The target is a nonstructural protein from unclassified Microviridae, possibly a single domain of it.

Target sequence: MILSVYSIRDCKSGFLRPSVDINDLVAIRAFSHAVVNSPDVLSSYCKDFDLYQIATFDDETGEISPIFPPAHIISGPDAFRQLAGSGGDV

Starting antibody Fv, with its heavy chain (HC) and light chain (LC) each numbered sequentially: VH: QVQLVQSGAEVKKPGSSVKVSCKASGGTFSHAGFSWVRQAPGQGLEWMGGILVTTGETNYAQKFQGRVTITADESTSTAYMELSSLRSEDTAVYYCARRESRSETGGFRSVWGQGTMVTVSS VL: QSVLTQPPSVSGAPGQRVTISCTGGNSKNLNIKDVHWYQQLPGAAPKLLIYGNDERPSGVPDRFSGSQSGTSASLAITGLQADDEADYYCQSPLSKKKGQFFGGGTQLTVL

A model of the two together, with the target as the first chain:
């Protein structure tokens, strides 16, 4: 199966530790939850963070294929809004 | 919606340089990744390189390494591609392209500029 | 040089099904795993038809479909229409290289 490799980018510090998910919906849900519910920097400064897809991962061969330019998925503010149920209004 | 509008056609002499602009409207420019793709008359698409705006990171196809420079200007929402040491083989239509943010369900969307014809002749 | 091989041309009659192949070549470092397909109508910029081997963007009819197996990808067009007459390109990232690589293109003629 081809999986997607995602990374949250902090405008101050760069791309953070990547994660592997099956699609954007799973990655967005995890990112949105982190933005809303974490007591850390993500929840306090959501405007500084964006979710990108940076590669694909083949779970049969172990191969990683980079995506350049990285694909922008969703901003922190939009992820917060979607979880709060207001994303459809914009 | 993102729209990309490129600069007009150019006629150049061998050995000179050309700089093509790609002005974006809509979307958020700072998140954008831009690619430059050319197409010689009657030929296929050829990726030249790209840039991630927010970092300034560029990557160039090996064929163009050393001759191409891709930049972006956030204040004008414009991406640029400059190709130097022009030869007759560089006669082509030059496209800029980007993907829109995938913040909603529905997958990738790819937006292309209208193309810029560059003719290199003596 | 393109490492993605497409047939130069294919043809079909209205209502028929055609397929266009995109093959990753013979290189040990080549792996075709995330293929995109573009349609280029005469005089126009390319338009994305299929991404991620088999996903359709909004607005692309379901008679366009993609598949991938091994080092090969395929675009299928069913219910062929005159307006489908165009050039079609596959594009893929390659293992260990940053960048996007296009196939040579396939000219589809509708008879």
């Amino acid at each position: 199966m081809i999986l997607s490799v995602y990374s949250i980018r902090d405008c101050k510090s760069g791309f953070l530790r990547p994660s592997v998910d099956i699609n954007d919906l799973v990655a967005i849900r995890a990112f949105s939850h982190a933005v809303v519910n974490s007591p850390d920097v993500l929840s306090s400064y959501c405007k500084d963070f964006d979710l990108y897809q940076i590669a694909t991962f083949d779970d049969e061969t172990g191969e990683i294929s980079p995506i350049f330019p990285p694909a922008h998925i969703i901003s922190g503010p939009d992820a917060f809004r979607q979880l709060a149920g207001s994303g459809g209004d914009v | 919606q993102v729209q990309l509008v490129q600069s007009g056609a150019e006629v150049k002499k061998p050995g000179s340089s050309v700089k093509v602009s790609c002005k974006a409207s809509g979307g958020t420019f700072s998140h954008a990744g831009f690619s430059w793709v050319r197409q010689a008359p009657g030929q296929g698409l050829e990726w030249m390189g790209g840039i991630l705006v927010t970092t300034g990171e560029t990557n160039y196809a090996q064929k163009f390494q050393g001759r191409v420079t891709i930049t972006a200007d956030e204040s004008t929402s414009t991406a640029y591609m400059e190709l130097s040491s022009l030869r007759s083989e560089d006669t082509a239509v030059y496209y800029c392209a980007r993907r829109e943010s995938r913040s909603e369900t529905g997958g990738f969307r790819s937006v292309w500029g209208q193309g810029t014809m560059v003719t290199v002749s003596s | 040089q393109s490492v993605l091989t497409q047939p130069p041309s294919v043809s079909g009659a209205p209502g028929q099904r055609v397929t266009i192949s995109c093959t990753g070549g013979n290189s040990k470092n080549l792996n075709i795993k995330d293929v995109h397909w573009y349609q280029q109508l005469p005089g126009a910029a390319p338009k994305l038809l299929i991404y991620g081997n088999d996903e359709r963007p909004s607005g692309v009819p379901d008679r366009f479909s993609g598949s991938q197996s091994g080092t090969s990808a395929s675009l299928a067009i069913t219910g062929l229409q005159a307006d489908d007459e165009a050039d079609y390109y596959c594009q893929s990232p390659l293992s260990k290289k940053k960048g996007q690589f296009f196939g040579g293109g396939t000219q589809l003629t509708v008879l």

All the structures and binding effects described here come from a prediction model, and none has been measured in a laboratory.

The first design combines HC F34W + LC S95E, with the starting antibody as the reference. HC F34, in CDR-H1, grazes target P69, and LC S95, in CDR-L3, lies at the edge of contact with target E63 and S65. The pair comes out far behind in the prediction, and the model cannot place the antibody with confidence. A glutamate beside target E63 could be repelled, or the larger ring could crowd its surroundings, but the two effects cannot be separated. Both substitutions are dropped.

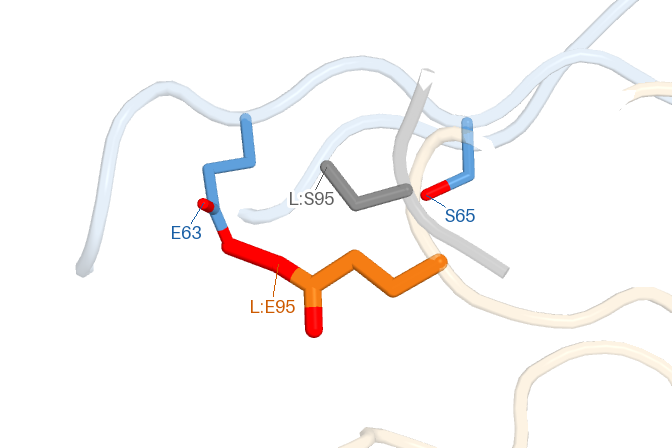
LC S95E beside target E63 and S65, with the old side chain in gray, the new one in orange and the target's residues in blue. Only one of the repeated predictions is pictured each time, with dashes for its possible hydrogen bonds; some don't hold up in repeat predictions, and the text doesn't count them.

HC L52W enlarges a CDR-H2 leucine that rests against target F15 and P70. In the prediction, this design comes out behind the reference. The tryptophan keeps those partners and also reaches target R9, Y52, F68 and P69, while HC T54 loses its packing against R9. The big ring probably gains its contacts at a neighbor's expense, a reminder that touching more of the target need not mean fitting it better.

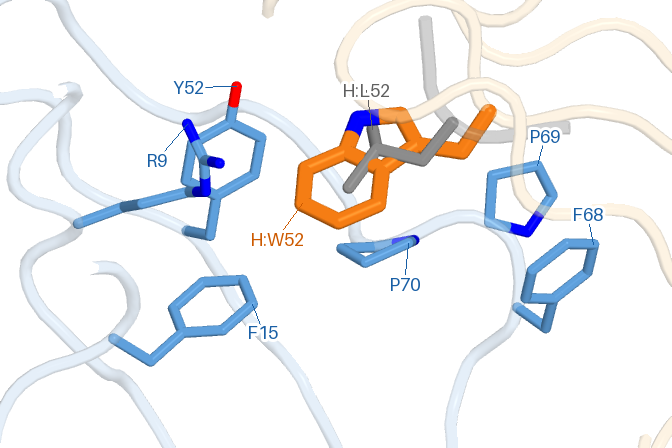
HC L52W among target R9, F15, Y52, F68, P69 and P70.

HC L52V shortens the same leucine, the partner of target F15 and P70. It comes out far behind in the prediction. The valine lies against target F68 and P69 instead, and both original contacts are gone. Since a larger and a smaller hydrophobic residue each do worse, the site seems to select for leucine's particular reach and shape. Leucine stays.

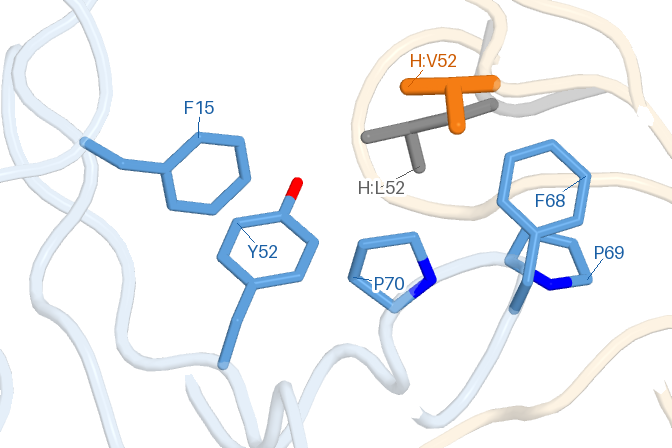
HC L52V with target F15, Y52, F68, P69 and P70.

In CDR-H3, HC E100Q replaces a glutamate that only brushes target H72 with its neutral amide counterpart. The prediction puts this design ahead. The glutamine makes no lasting contact with the target. Nearby, HC S101 loses its hydrogen bond to the backbone of target I73, and HC R102 loses its salt bridge with target D24 and its hydrogen bond to Q53. The contacts therefore do not explain the gain, though removing a charge may help the loop indirectly. HC E100Q is carried forward in the new reference.

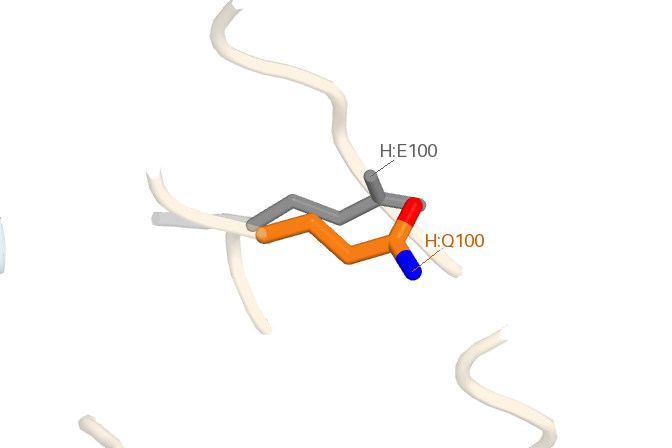
HC E100Q, with no target residue close enough to be drawn.

Next comes HC G50L + LC S95N. HC G50, in CDR-H2, sits just within reach of target F68 and P69, and in this reference LC S95 hydrogen-bonds to target E63. The design lands far behind in the prediction, with no dependable binding geometry. Leucine needs room that glycine does not, and asparagine may be unable to reproduce the serine's bond. Neither is kept.

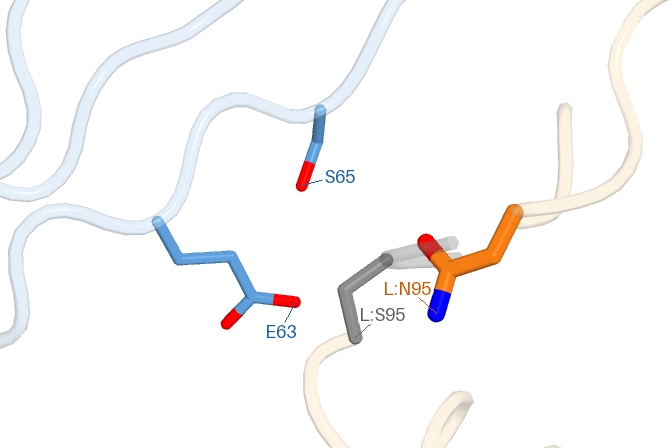
LC S95N near target E63 and S65.

HC G50L + LC S95L again replaces the glycine near target F68 and P69, this time giving a leucine to the serine's position opposite E63. This version comes out plainly behind the reference in the prediction. The antibody shifts, with HC L50 against target P69 and LC L95 against S65. HC T55 and E57 pick up packing and a salt bridge, respectively, with target R9, and HC N59 meets P69. However, HC H31 lets go of target H72, and HC L52 leaves F15.

The new contacts apparently do not make up for the old ones. Because HC G50L is common to this design and the previous one, leucine looks better tolerated than asparagine at LC 95 in that setting, but the reference keeps its glycine and serine.

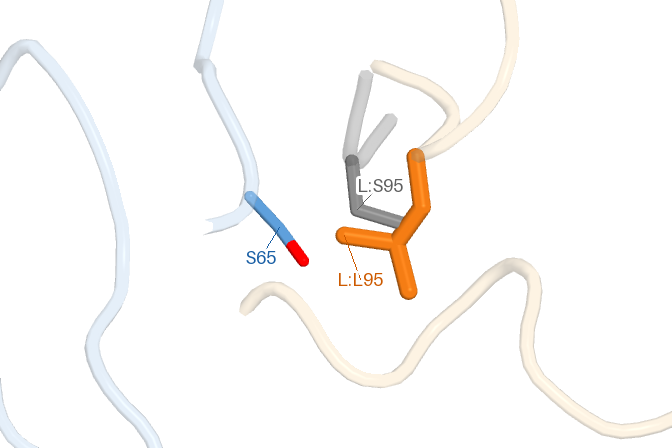
LC S95L beside target S65, with the old binder laid onto the new pose.

HC L52Q + HC R102N changes two heavy-chain loops. The leucine contacts target F15 and P70, while the arginine lies against target I28 and forms a backbone-to-backbone hydrogen bond with I73. Together the substitutions come out far behind in the prediction, and the model settles on no reliable complex. A polar amide is plausibly a poor partner for phenylalanine and proline, in line with the earlier sensitivity of HC 52. Shortening the arginine could matter just as much. Both are discarded.

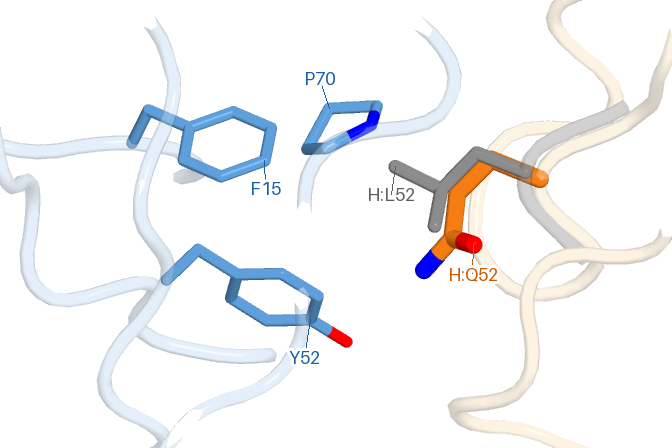
HC L52Q overlaid on the reference pose, near target F15, Y52 and P70.

In HC T55L + HC R99N, the threonine has only glancing contact with target R9 and F15, and the arginine, at the start of CDR-H3, rests on target A71. The prediction leaves this design far behind, without a trustworthy placement on the target. Asparagine may be too short to reach A71, or the leucine may disturb the CDR-H2 turn. The reference is unchanged.

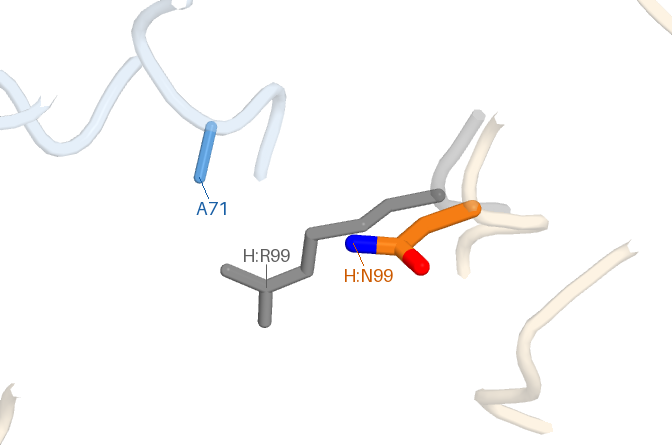
HC R99N overlaid on the reference pose, beside target A71.

HC F34G + LC D34W removes one aromatic ring and adds another. The phenylalanine skims target P69, and the CDR-L1 aspartate skims target T56 and I67. This combination falls far behind in the prediction, and its binding geometry is uncertain. HC 34 usually points into the antibody's own core, so glycine could leave a cavity beneath the loop. Tryptophan may also be too large for LC 34. Neither carries forward.

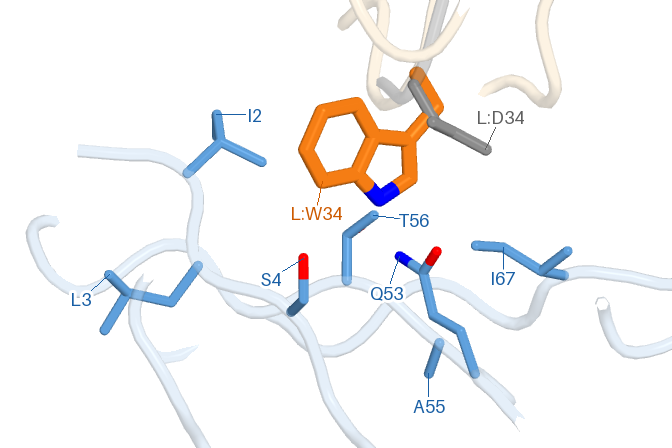
LC D34W overlaid on the reference pose, among target I2, L3, S4, Q53, A55, T56 and I67.

HC H31N is a single substitution in CDR-H1. The histidine hydrogen-bonds to target D50 and H72 and packs against H72, and its backbone bonds to target Y52. With asparagine, the design comes out far behind in the prediction. No confident complex emerges, and here one residue is responsible. Asparagine can also donate and accept hydrogen bonds, so the histidine's advantage likely lies in its ring, which holds the polar atoms at the needed spacing and offers a flat packing surface. It is retained.

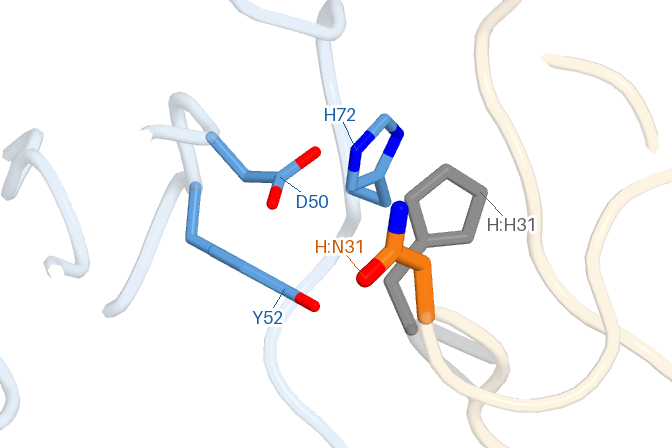
HC H31N overlaid on the reference pose, with target D50, Y52 and H72.

HC G33Y + HC S101N enlarges two small residues. The glycine is marginally in contact with target P69, and the serine hydrogen-bonds to target H72 while nestling against H72 and I73. The result is far behind in the prediction. The antibody binds in a different arrangement: HC Y33 lies on target F68 and P69, and HC N101 contacts I67 and A71 and bonds to the backbone of F68 and P69. The original arrangement may have no room for one or both larger side chains, and the pair is rejected.

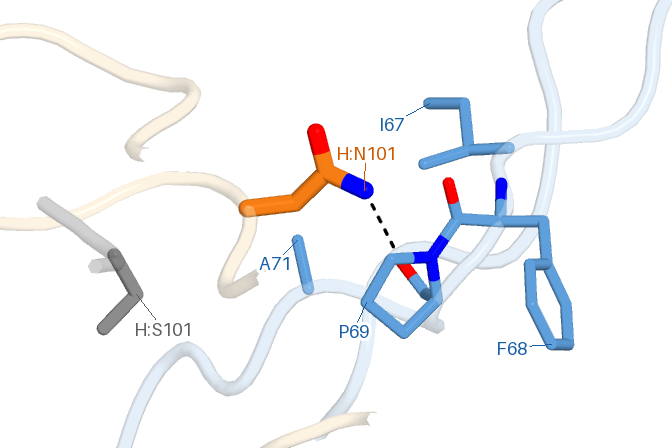
HC S101N with target I67, F68, P69 and A71, the old binder laid onto the new pose.

HC H31Y + LC K33H alters the first CDR of each chain. The histidine engages target D50, Y52 and H72, while the lysine runs along target I2 and T56 and forms salt bridges with D58 and E63. In the prediction the design ends up far behind, and the model gives no credible pose. Losing HC H31 may be enough, as it was with asparagine, so little can be concluded about histidine at LC 33. The reference stands.

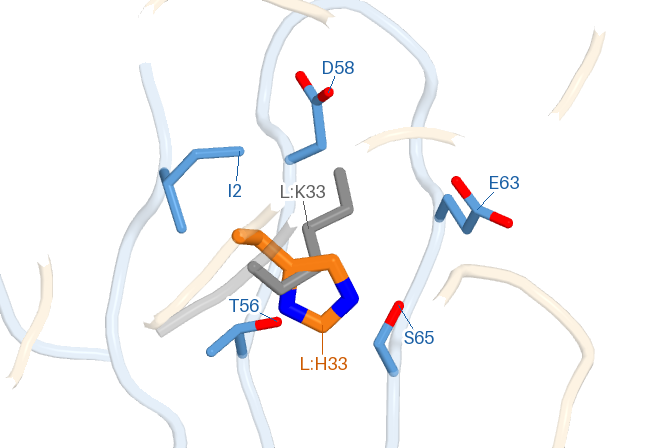
LC K33H overlaid on the reference pose, near target I2, T56, D58, E63 and S65.

HC T54V + LC D34L makes two positions more hydrophobic. The threonine both hydrogen-bonds to target R9 and packs against it, and the aspartate has only slight contact with target T56 and I67. This design comes out ahead in the prediction. Valine, nearly the same shape as threonine, keeps the packing on R9 without the hydrogen bond, and leucine settles against T56. A medium-sized nonpolar residue may suit that surface better than a charge that is costly to strip of water, though neither substitution is tested alone. Both join HC E100Q in the reference.

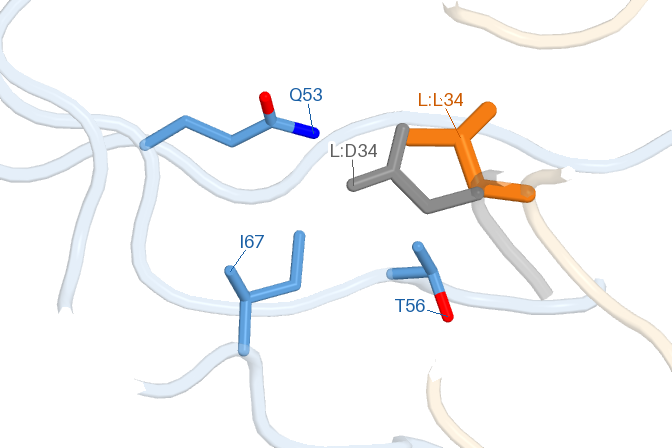
LC D34L with target Q53, T56 and I67.

In HC S103P + LC K33Q, the CDR-H3 serine hydrogen-bonds to target D78 and to both the side chain and backbone of S75, and the lysine makes salt bridges with target D58 and E63. The pair comes out ahead of the reference in the prediction. Proline now rests on target I74, and glutamine hydrogen-bonds to T56 and lies against S65. HC W47 gains contact with target F68, the HC G107 backbone bonds to D24, and HC S101 trades its H72 contacts for a bond to the I73 backbone. HC R102 leaves target I28.

Proline may steady the loop while covering a hydrophobic residue, and exposed salt bridges are often worth little because water competes for them. The credit cannot be divided, and both substitutions are kept.

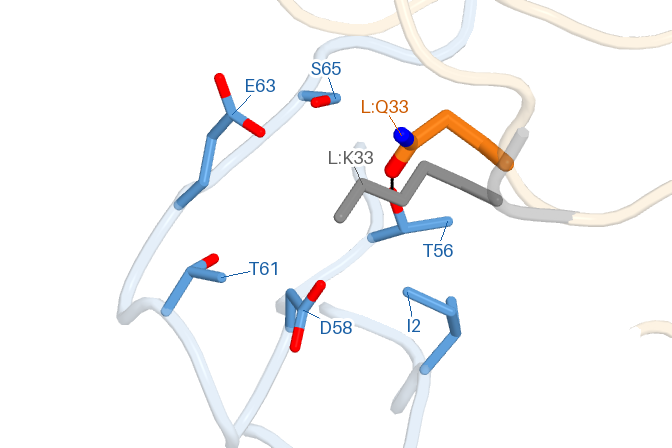
LC K33Q among target I2, T56, D58, T61, E63 and S65.

HC E104R + LC Q33E reverses one charge and introduces another. The CDR-H3 glutamate lies at the fringe of target L25 and Q82, and the glutamine bonds to target T56 and touches S65. The prediction places this design far behind and yields no well-defined complex. Glutamate at LC 33 would sit close to target D58 and E63, making repulsion a reasonable suspect, although the arginine may contribute. Neither is adopted.

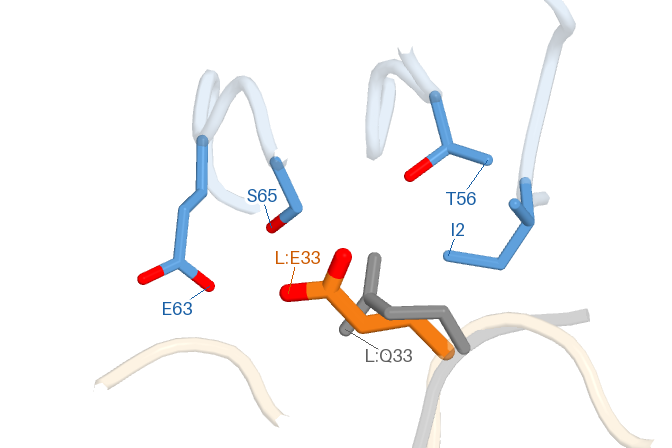
LC Q33E overlaid on the reference pose, near target I2, T56, E63 and S65.

HC I51L swaps isomers at a CDR-H2 position that only grazes target F68 and P69. It comes out about level with the reference in the prediction. Leucine stays equally peripheral, while HC H31 loses its backbone bond to target Y52 and HC W47 loses its contact with F68. The position seems to tolerate this modest change of shape, and isoleucine remains.

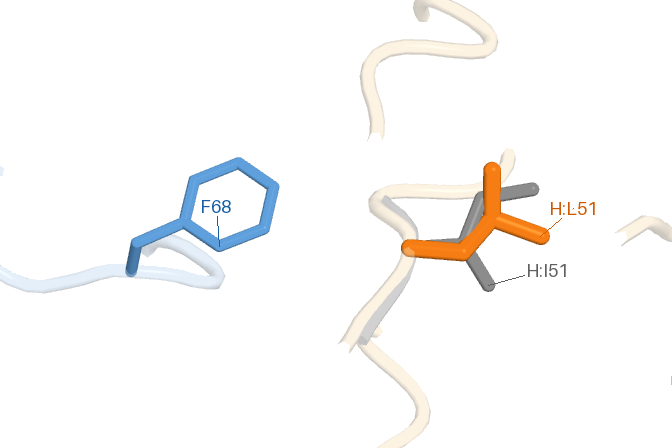
HC I51L near target F68.

The best design overall carries HC T54V + HC E100Q + HC S103P + LC K33Q + LC D34L. It comes out far ahead of the starting antibody in the prediction, with a confidently modelled interface.

Its sequence is: VH: QVQLVQSGAEVKKPGSSVKVSCKASGGTFSHAGFSWVRQAPGQGLEWMGGILVVTGETNYAQKFQGRVTITADESTSTAYMELSSLRSEDTAVYYCARRQSRPETGGFRSVWGQGTMVTVSS VL: QSVLTQPPSVSGAPGQRVTISCTGGNSKNLNIQLVHWYQQLPGAAPKLLIYGNDERPSGVPDRFSGSQSGTSASLAITGLQADDEADYYCQSPLSKKKGQFFGGGTQLTVL

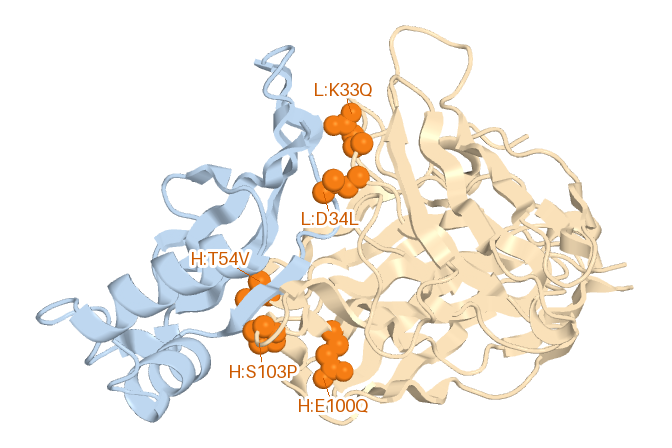
The whole final complex, with the target in pale blue, the binder in pale orange and the side chains that differ from the start as orange spheres.

For this target, the predictions favor a binder that follows the largely hydrophobic stretch from target P66 to I74. HC W47, E57 and N59 and LC K98 gather around target F68, whose backbone bonds to LC Q100, while HC R99 covers A71 and a small serine at HC 101 meets I73. The clearest side-chain preferences are histidine at HC 31, facing target D50 and H72, leucine at HC 52, on target F15 and P70, and neutral glutamine over glutamate at HC 100. With support only from paired substitutions, the predictions also favor valine at HC 54 against target R9, proline at HC 103 against I74, and glutamine and leucine at LC 33 and 34 around T56.

The changes to avoid, on the same computed evidence, are resizing HC L52 and replacing HC H31. Less certainly, they include adding bulk at HC G33, G50 or S101, changing HC F34 or LC S95, and placing negative charge near target D58 and E63. Close fit appears to count for more here than extra contacts or salt bridges.